# Designing a minibinder against an endonuclease GajA/Old nuclease/RecF-like AAA domain-containing protein from Gammaproteobacteria

Target sequence: MIIEKVKIEGFRNFSNLTANLKKSTLIIGANDVGKTNLMYALRLLLDKSLSERDIEPEVTDFHISKDGNRAEIFSITIFFKDINEDAALSTLKGSVSDNGCSVFKLVANRNTLDYQISIGSNDTELENVPSRFYLKYINMRYVQSQRDLKKFINIEKKQLLRLSQDSRETPEAEADDRQLGKDFLWLEYY

Starting binder sequence: SRVFQFFTPLDSGRVANIIFSQDDDGKVTLDSAVVIGGGKDEQEPKDKKEAKELADFILKLLNQ

Backbone model:
């Protein structure tokens, strides 16, 4: 399973962003990119560590246009492909297409400061869901520390370490191998 | 097979998406490393500094 596309509309510094994550074919969106804001948009839908209260919208989450108008709604849409894991398929049921695709969408309203999550096999056949029930088997983990990533890699794969050894031709790369120096999100699924 | 997908912020204010795949024999391959927030031609690093930043993060991931 991968995230193949992300759409963000009316959220913080994004008027309209479309990111295609597998290939270089992009529909050109706005040039407003905030690294923290893109990461947070993904976390609203997929971060198990954020409670239902933590993801409630605030007025400042709604994009202000160049004309000074604040968006009435914002939306975040995540497009998954290659869903074939037993737990993920069982949890999503009819919200996965025959080709292993699914779409998760969050829509927020500025007037009510409420949000609604919907899921479907494509972006035109979304059904509202009462909760982020999928987080048990499909989530993104926010990592501020190499420790969680190192634990993951050590459990899962020796080949990743071998590729690192083959690519390590500089002393600086070796000296820095314990710390990533960056926050990141990684997709966890079952 | 299994896929590992990462999103990390770059100093430019852009976000890198990095995808590794692993086969049943445990072999890891880098499938994709793209930068989010540009048009078609802006999926690559903007300059040598951004390219080095991305490469350094990929190497650190591989050294875990």

All structures and binding outcomes described here were predicted by computation, and none came from an assay.

## Lysine 60 to leucine

The first candidate changed lysine 60 to leucine in the binder's helix. The starting sequence served as the working design, and because it had no reliable placement on the target, Lys60 had no identifiable partners. The predicted verdict on binding was neutral. Exchanging a positive charge for a branched hydrocarbon left the placement just as uncertain.

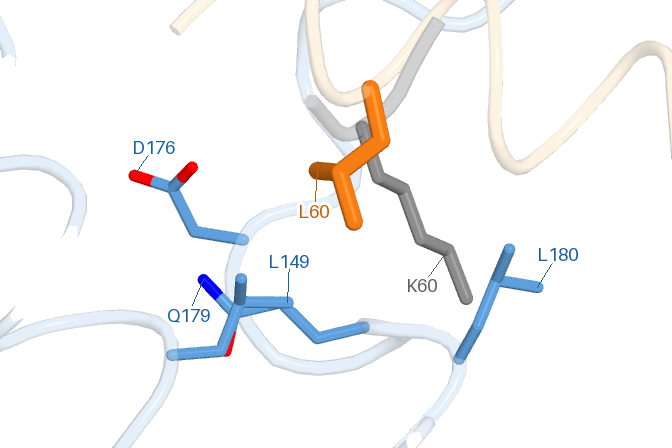
Binder lysine 60 (gray, old) to leucine (orange, new), with target Leu149, Asp176, Gln179 and Leu180 in blue. These views use one predicted model apiece and draw its polar contacts as dashes; the text goes by what most predictions agree on, which may be fewer bonds.

## Lysine 60 to phenylalanine

The same lysine, with no known contacts, was next replaced by an aromatic ring. Predicted binding resembled that of the working design. Phe60 gave no dependable pose either, so neither hydrophobic side chain appeared able to anchor the binder from this position.

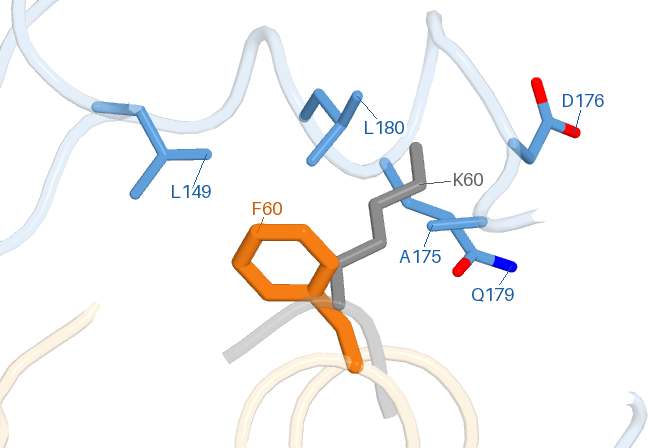
Binder lysine 60 to phenylalanine, with target Leu149, Asp176, Gln179 and Leu180.

## Glutamate 42 to alanine

The binder was changed by glutamate 42 to alanine, in a loop whose relation to the target was undetermined. What followed for predicted binding was impairment. The mutation removed a negative charge and most of the side chain, but the complex remained unresolved, and no contact explained the loss.

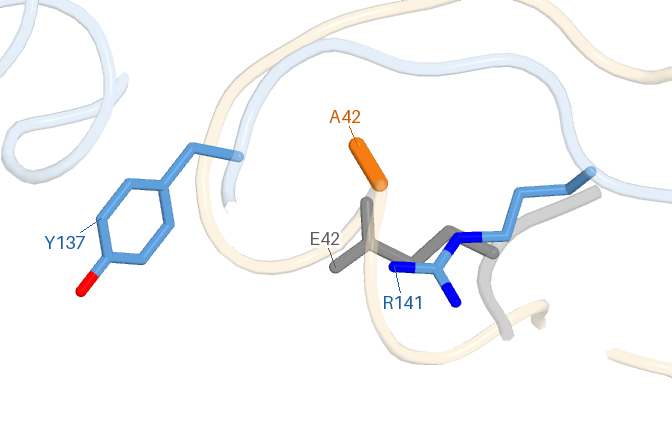
Binder glutamate 42 to alanine, with the old binder overlaid on the new pose and target Tyr137 and Arg141 shown.

## Leucine 61 to phenylalanine

Leucine 61 to phenylalanine enlarged a hydrophobic residue in the binder's helix that had no assignable target partner. For modelled binding, the mutation was inconsequential. The ring did not settle where the binder sat.

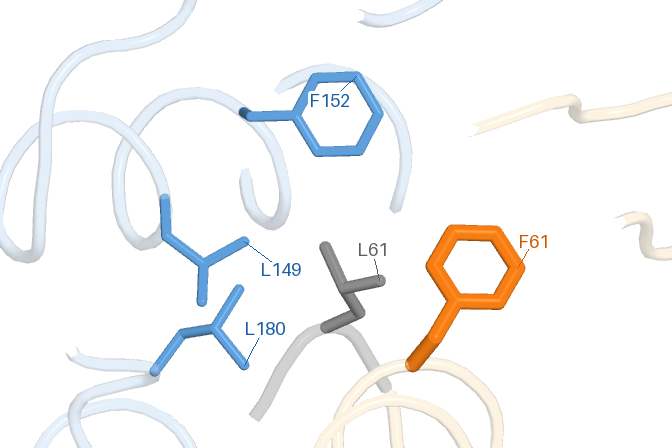
Binder leucine 61 to phenylalanine, with target Leu149, Phe152 and Leu180.

## Aspartate 11 to arginine

Aspartate 11 to arginine reversed the charge of a binder loop residue whose contacts were unknown. It was predicted to be detrimental to binding. An electrostatic penalty was plausible, although the candidate offered no trustworthy pose in which to check it.

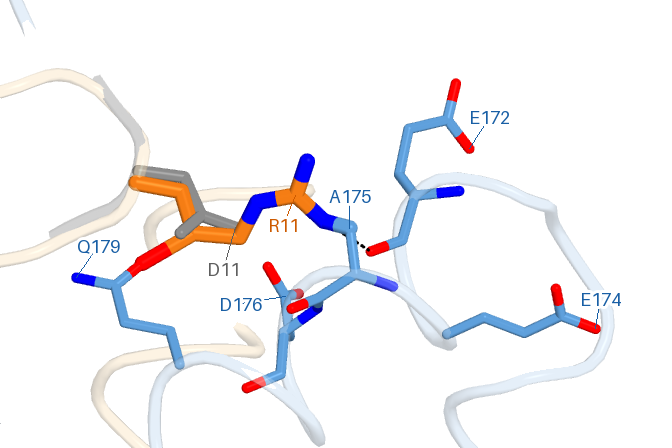
Binder aspartate 11 to arginine, with the old binder overlaid on the new pose and target Glu172, Glu174, Asp176 and Gln179 shown.

## Glutamine 5 to phenylalanine

Gln5 lay in the binder's first strand, without established target contacts. For glutamine 5 to phenylalanine, the computed verdict was unfavorable. The placement stayed uncertain, so the cause could only be guessed: the ring lacked glutamine's hydrogen-bonding amide and demanded more room.

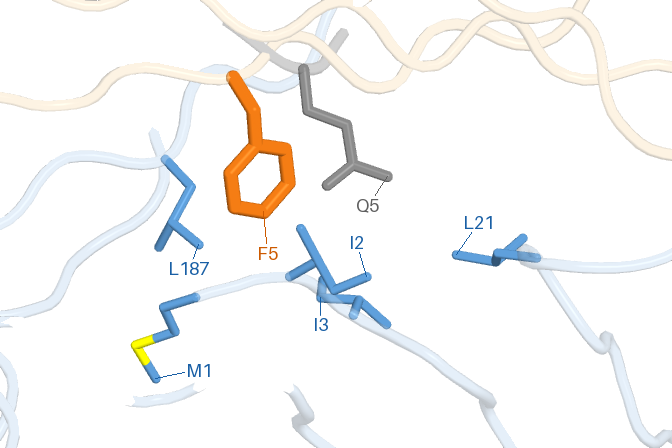
Binder glutamine 5 to phenylalanine, with target Met1, Ile2, Ile3, Leu21 and Leu187.

## Glutamine 22 to aspartate

Glutamine 22 to aspartate put a shorter, acidic side chain in the binder's second strand, where the glutamine had no defined partner. This candidate's predicted binding trailed that of the working design. No reliable interface emerged to show whether length or charge was responsible.

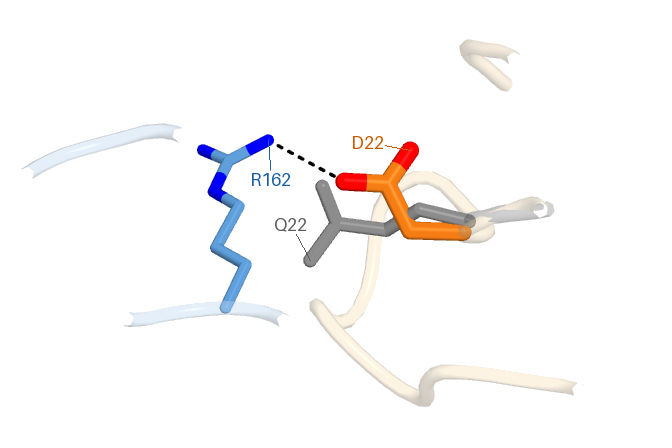
Binder glutamine 22 to aspartate, with the old binder overlaid on the new pose and target Arg162 shown.

## Glutamine 22 to glutamate

At the same unplaced residue, glutamine 22 to glutamate introduced the charge while preserving the length. There was no net effect on computed binding, and the pose remained unsettled. Comparing the two acids suggested that negative charge was tolerable, and that aspartate had suffered from its shorter reach or its poorer fit to a strand.

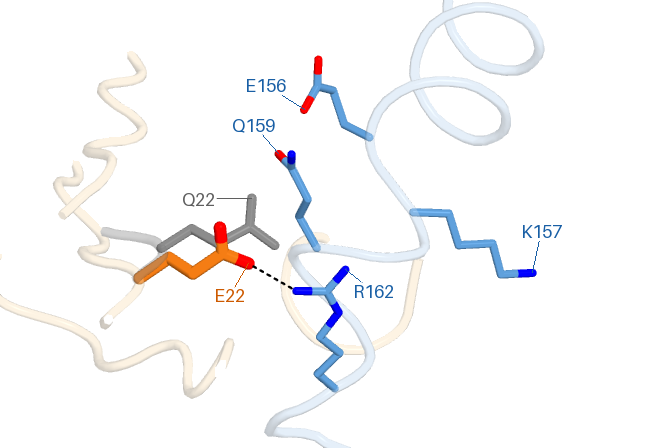
Binder glutamine 22 to glutamate, with target Glu156, Lys157, Gln159 and Arg162.

## Phenylalanine 7 to serine

Phenylalanine 7 to serine made a large nonpolar residue in the binder's first strand small and polar. The ring's contacts could not be specified. For predicted binding, the mutation was harmful. The candidate had no credible docking position, though losing so much hydrophobic surface could have cost packing within the binder or against the target.

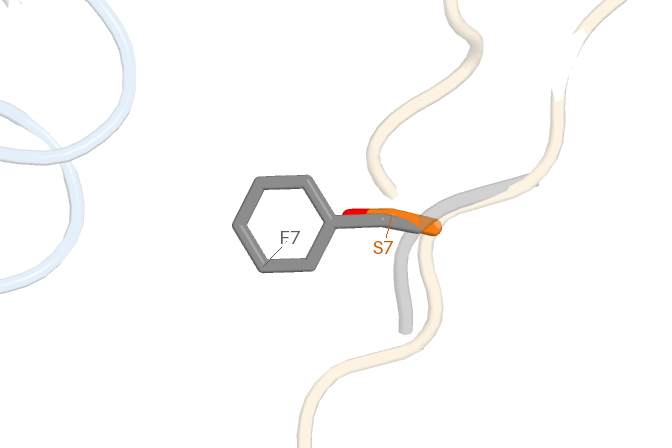
Binder phenylalanine 7 to serine, with the old binder overlaid on the new pose and no target residue near enough to draw.

## Glutamine 5 to tyrosine

Glutamine 5 to tyrosine placed a ring bearing a hydroxyl in the binder's first strand, where Gln5 still had no assigned partners. It was predicted to weaken binding, and the pose was again unreliable. Since both aromatics fared worse than glutamine, a polar tip apparently could not offset a bulky ring or replace the amide.

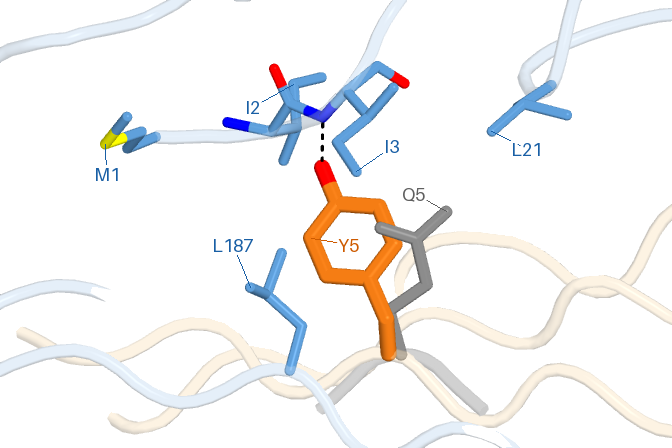
Binder glutamine 5 to tyrosine, with target Met1, Ile2, Ile3, Leu21 and Leu187.

## Leucine 59 to methionine

Leu59, in the binder's helix, likewise had no identifiable contacts. For leucine 59 to methionine, the predicted verdict was neutral. Met59 made no consistent contact with the target, which probably explained why this conservative exchange mattered little.

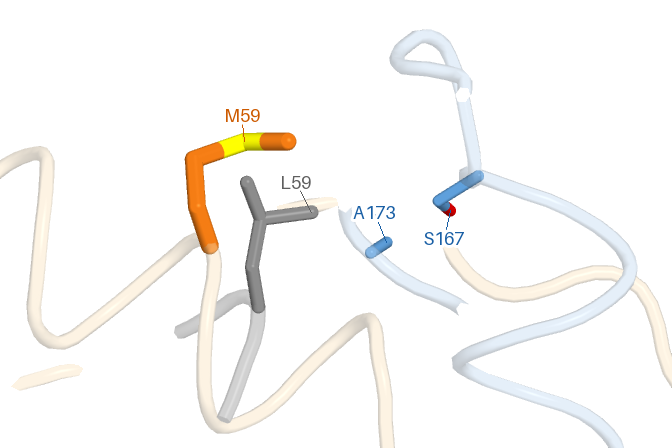
Binder leucine 59 to methionine, with target Ser167 and Ala173.

## Asparagine 63 to tyrosine

Asparagine 63 to tyrosine added a ring near the end of the binder's helix, at a residue with undetermined partners. Modelled binding was similar to that of the working design. The extra aromatic surface did not produce a well-defined complex.

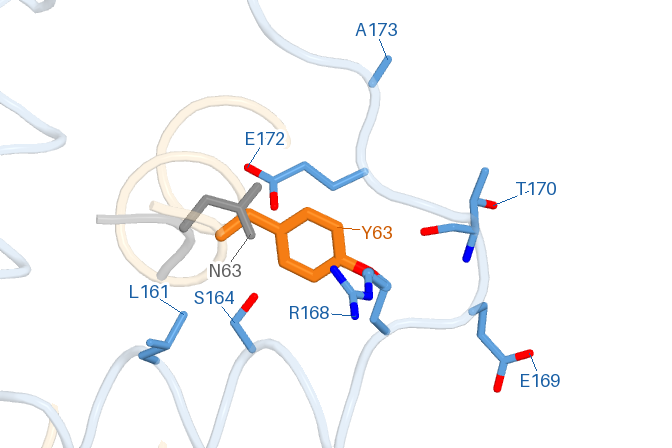
Binder asparagine 63 to tyrosine, with target Leu161, Ser164, Arg168, Glu169 and Thr170.

## Phenylalanine 57 to tryptophan

The binder's helix was changed by phenylalanine 57 to tryptophan, at another residue with no assignable contacts. What followed was a large enhancement of predicted binding, and this candidate became the working design.

The binder now had a defined pose, with Trp57 resting against Gln146 and Leu149 of a target helix. Tryptophan's broad indole can cover both a leucine and the hydrocarbon portion of a polar side chain. That added surface may have provided an anchor that the smaller ring could not.

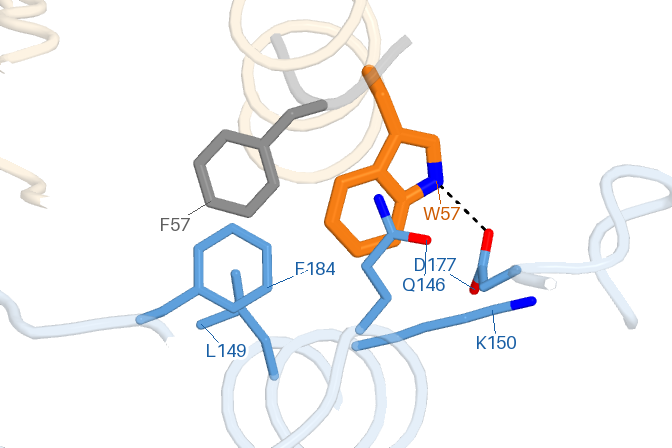
Binder phenylalanine 57 to tryptophan, with the old binder overlaid on the new pose and target Gln146, Leu149, Lys150 and Phe184 shown.

## Proline 9 to serine

Proline 9 to serine altered the first strand of the Trp57 design. Pro9 had lain against target Met39 and Asp183, and its backbone had hydrogen-bonded to target Lys182. For predicted binding, the mutation was beneficial, and it was carried into the working design.

Ser9 kept the Lys182 bond and the Asp183 contact, and touched target Lys35 in place of Met39. It also gained a backbone-to-backbone hydrogen bond with Asp183 and a side-chain bond to that residue's backbone. Elsewhere, binder Trp57 now reached target Phe184. Proline lacks a backbone NH, so serine probably helped by extending the strand pairing and reinforcing it with a hydroxyl.

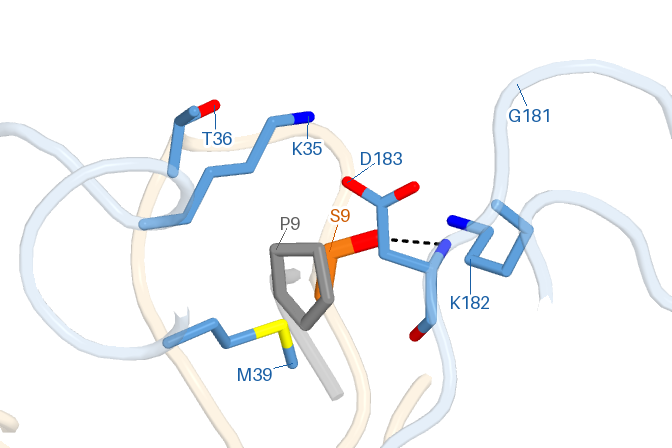
Binder proline 9 to serine, with target Lys35, Met39, Lys182 and Asp183.

## Valine 15 to arginine

Valine 15 to arginine was applied to the design carrying Trp57 and Ser9. Val15, in the binder's second strand, had nestled against Lys35, Leu38 and Met39 of a target helix. The mutation was predicted to be strongly detrimental to binding, and valine was retained.

Arg15 still touched Lys35 and Met39 and formed a salt bridge with target Asp183, but it lost Leu38. Binder Phe7 picked up target Leu38 and Met39, and Ser9 gained another hydrogen bond to Asp183. Farther along the strand, binder Phe4 lost target Leu160, and binder Arg2 lost its like-charged neighbor, target Arg162. A long cation probably suited this largely nonpolar patch beside a lysine poorly and shifted the interface, at a cost the new polar bonds did not repay.

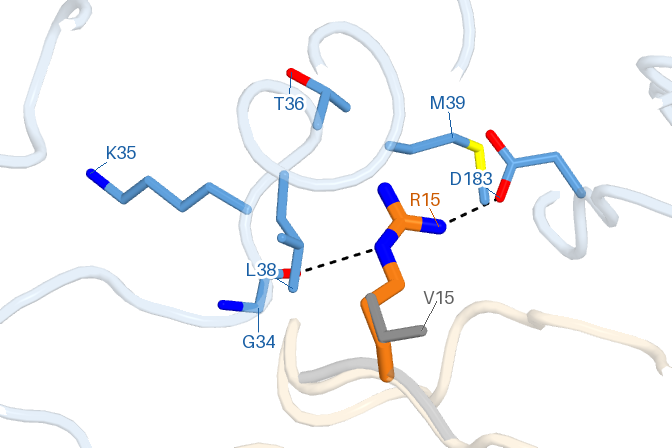
Binder valine 15 to arginine, with target Lys35, Leu38, Met39 and Asp183.

## The overall best design

The best design combined phenylalanine 57 to tryptophan with proline 9 to serine. Its predicted binding was far better than that of the start, and its interface was modelled with confidence.

Final binder sequence: SRVFQFFTSLDSGRVANIIFSQDDDGKVTLDSAVVIGGGKDEQEPKDKKEAKELADWILKLLNQ

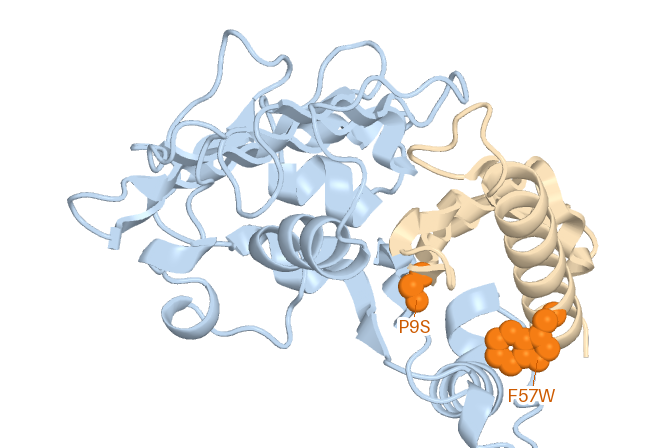
The whole final complex, with the target in pale blue, the binder in pale orange and the side chains that differ from the start as orange spheres.

## What this target wants from a binder

The predictions favored a binder strand paired with the target strand running from Asp183 to Tyr189, joined through the backbones of binder Gln5, Phe7 and Ser9. Position 9 did better with a free NH and a small hydroxyl than with proline. Binder Phe7 supplied a large hydrophobe for target Ile3, Leu21, Leu42 and Met140, while binder Gln5 hydrogen-bonded to the backbone of target Ile3. In hindsight, these roles might explain the earlier losses at positions 5 and 7.

On the binder's helix, the models favored tryptophan at 57, against target Gln146, Leu149, Lys150 and Phe184. Binder Ile58, Leu61 and Leu62 extended this nonpolar face, and Val15 provided a compact hydrophobe for target Leu38 and Met39. Among the polar contacts, binder Asp11 and Glu50 formed salt bridges with target Lys182, and binder Gln22 reached the backbone of target Leu161.

The predictions argued most strongly against arginine at binder position 15, despite its salt bridge. They also disfavored phenylalanine or tyrosine at 5, serine at 7, arginine at 11, aspartate at 22 and alanine at 42, although those mutations were assessed only before the binder had a defined pose.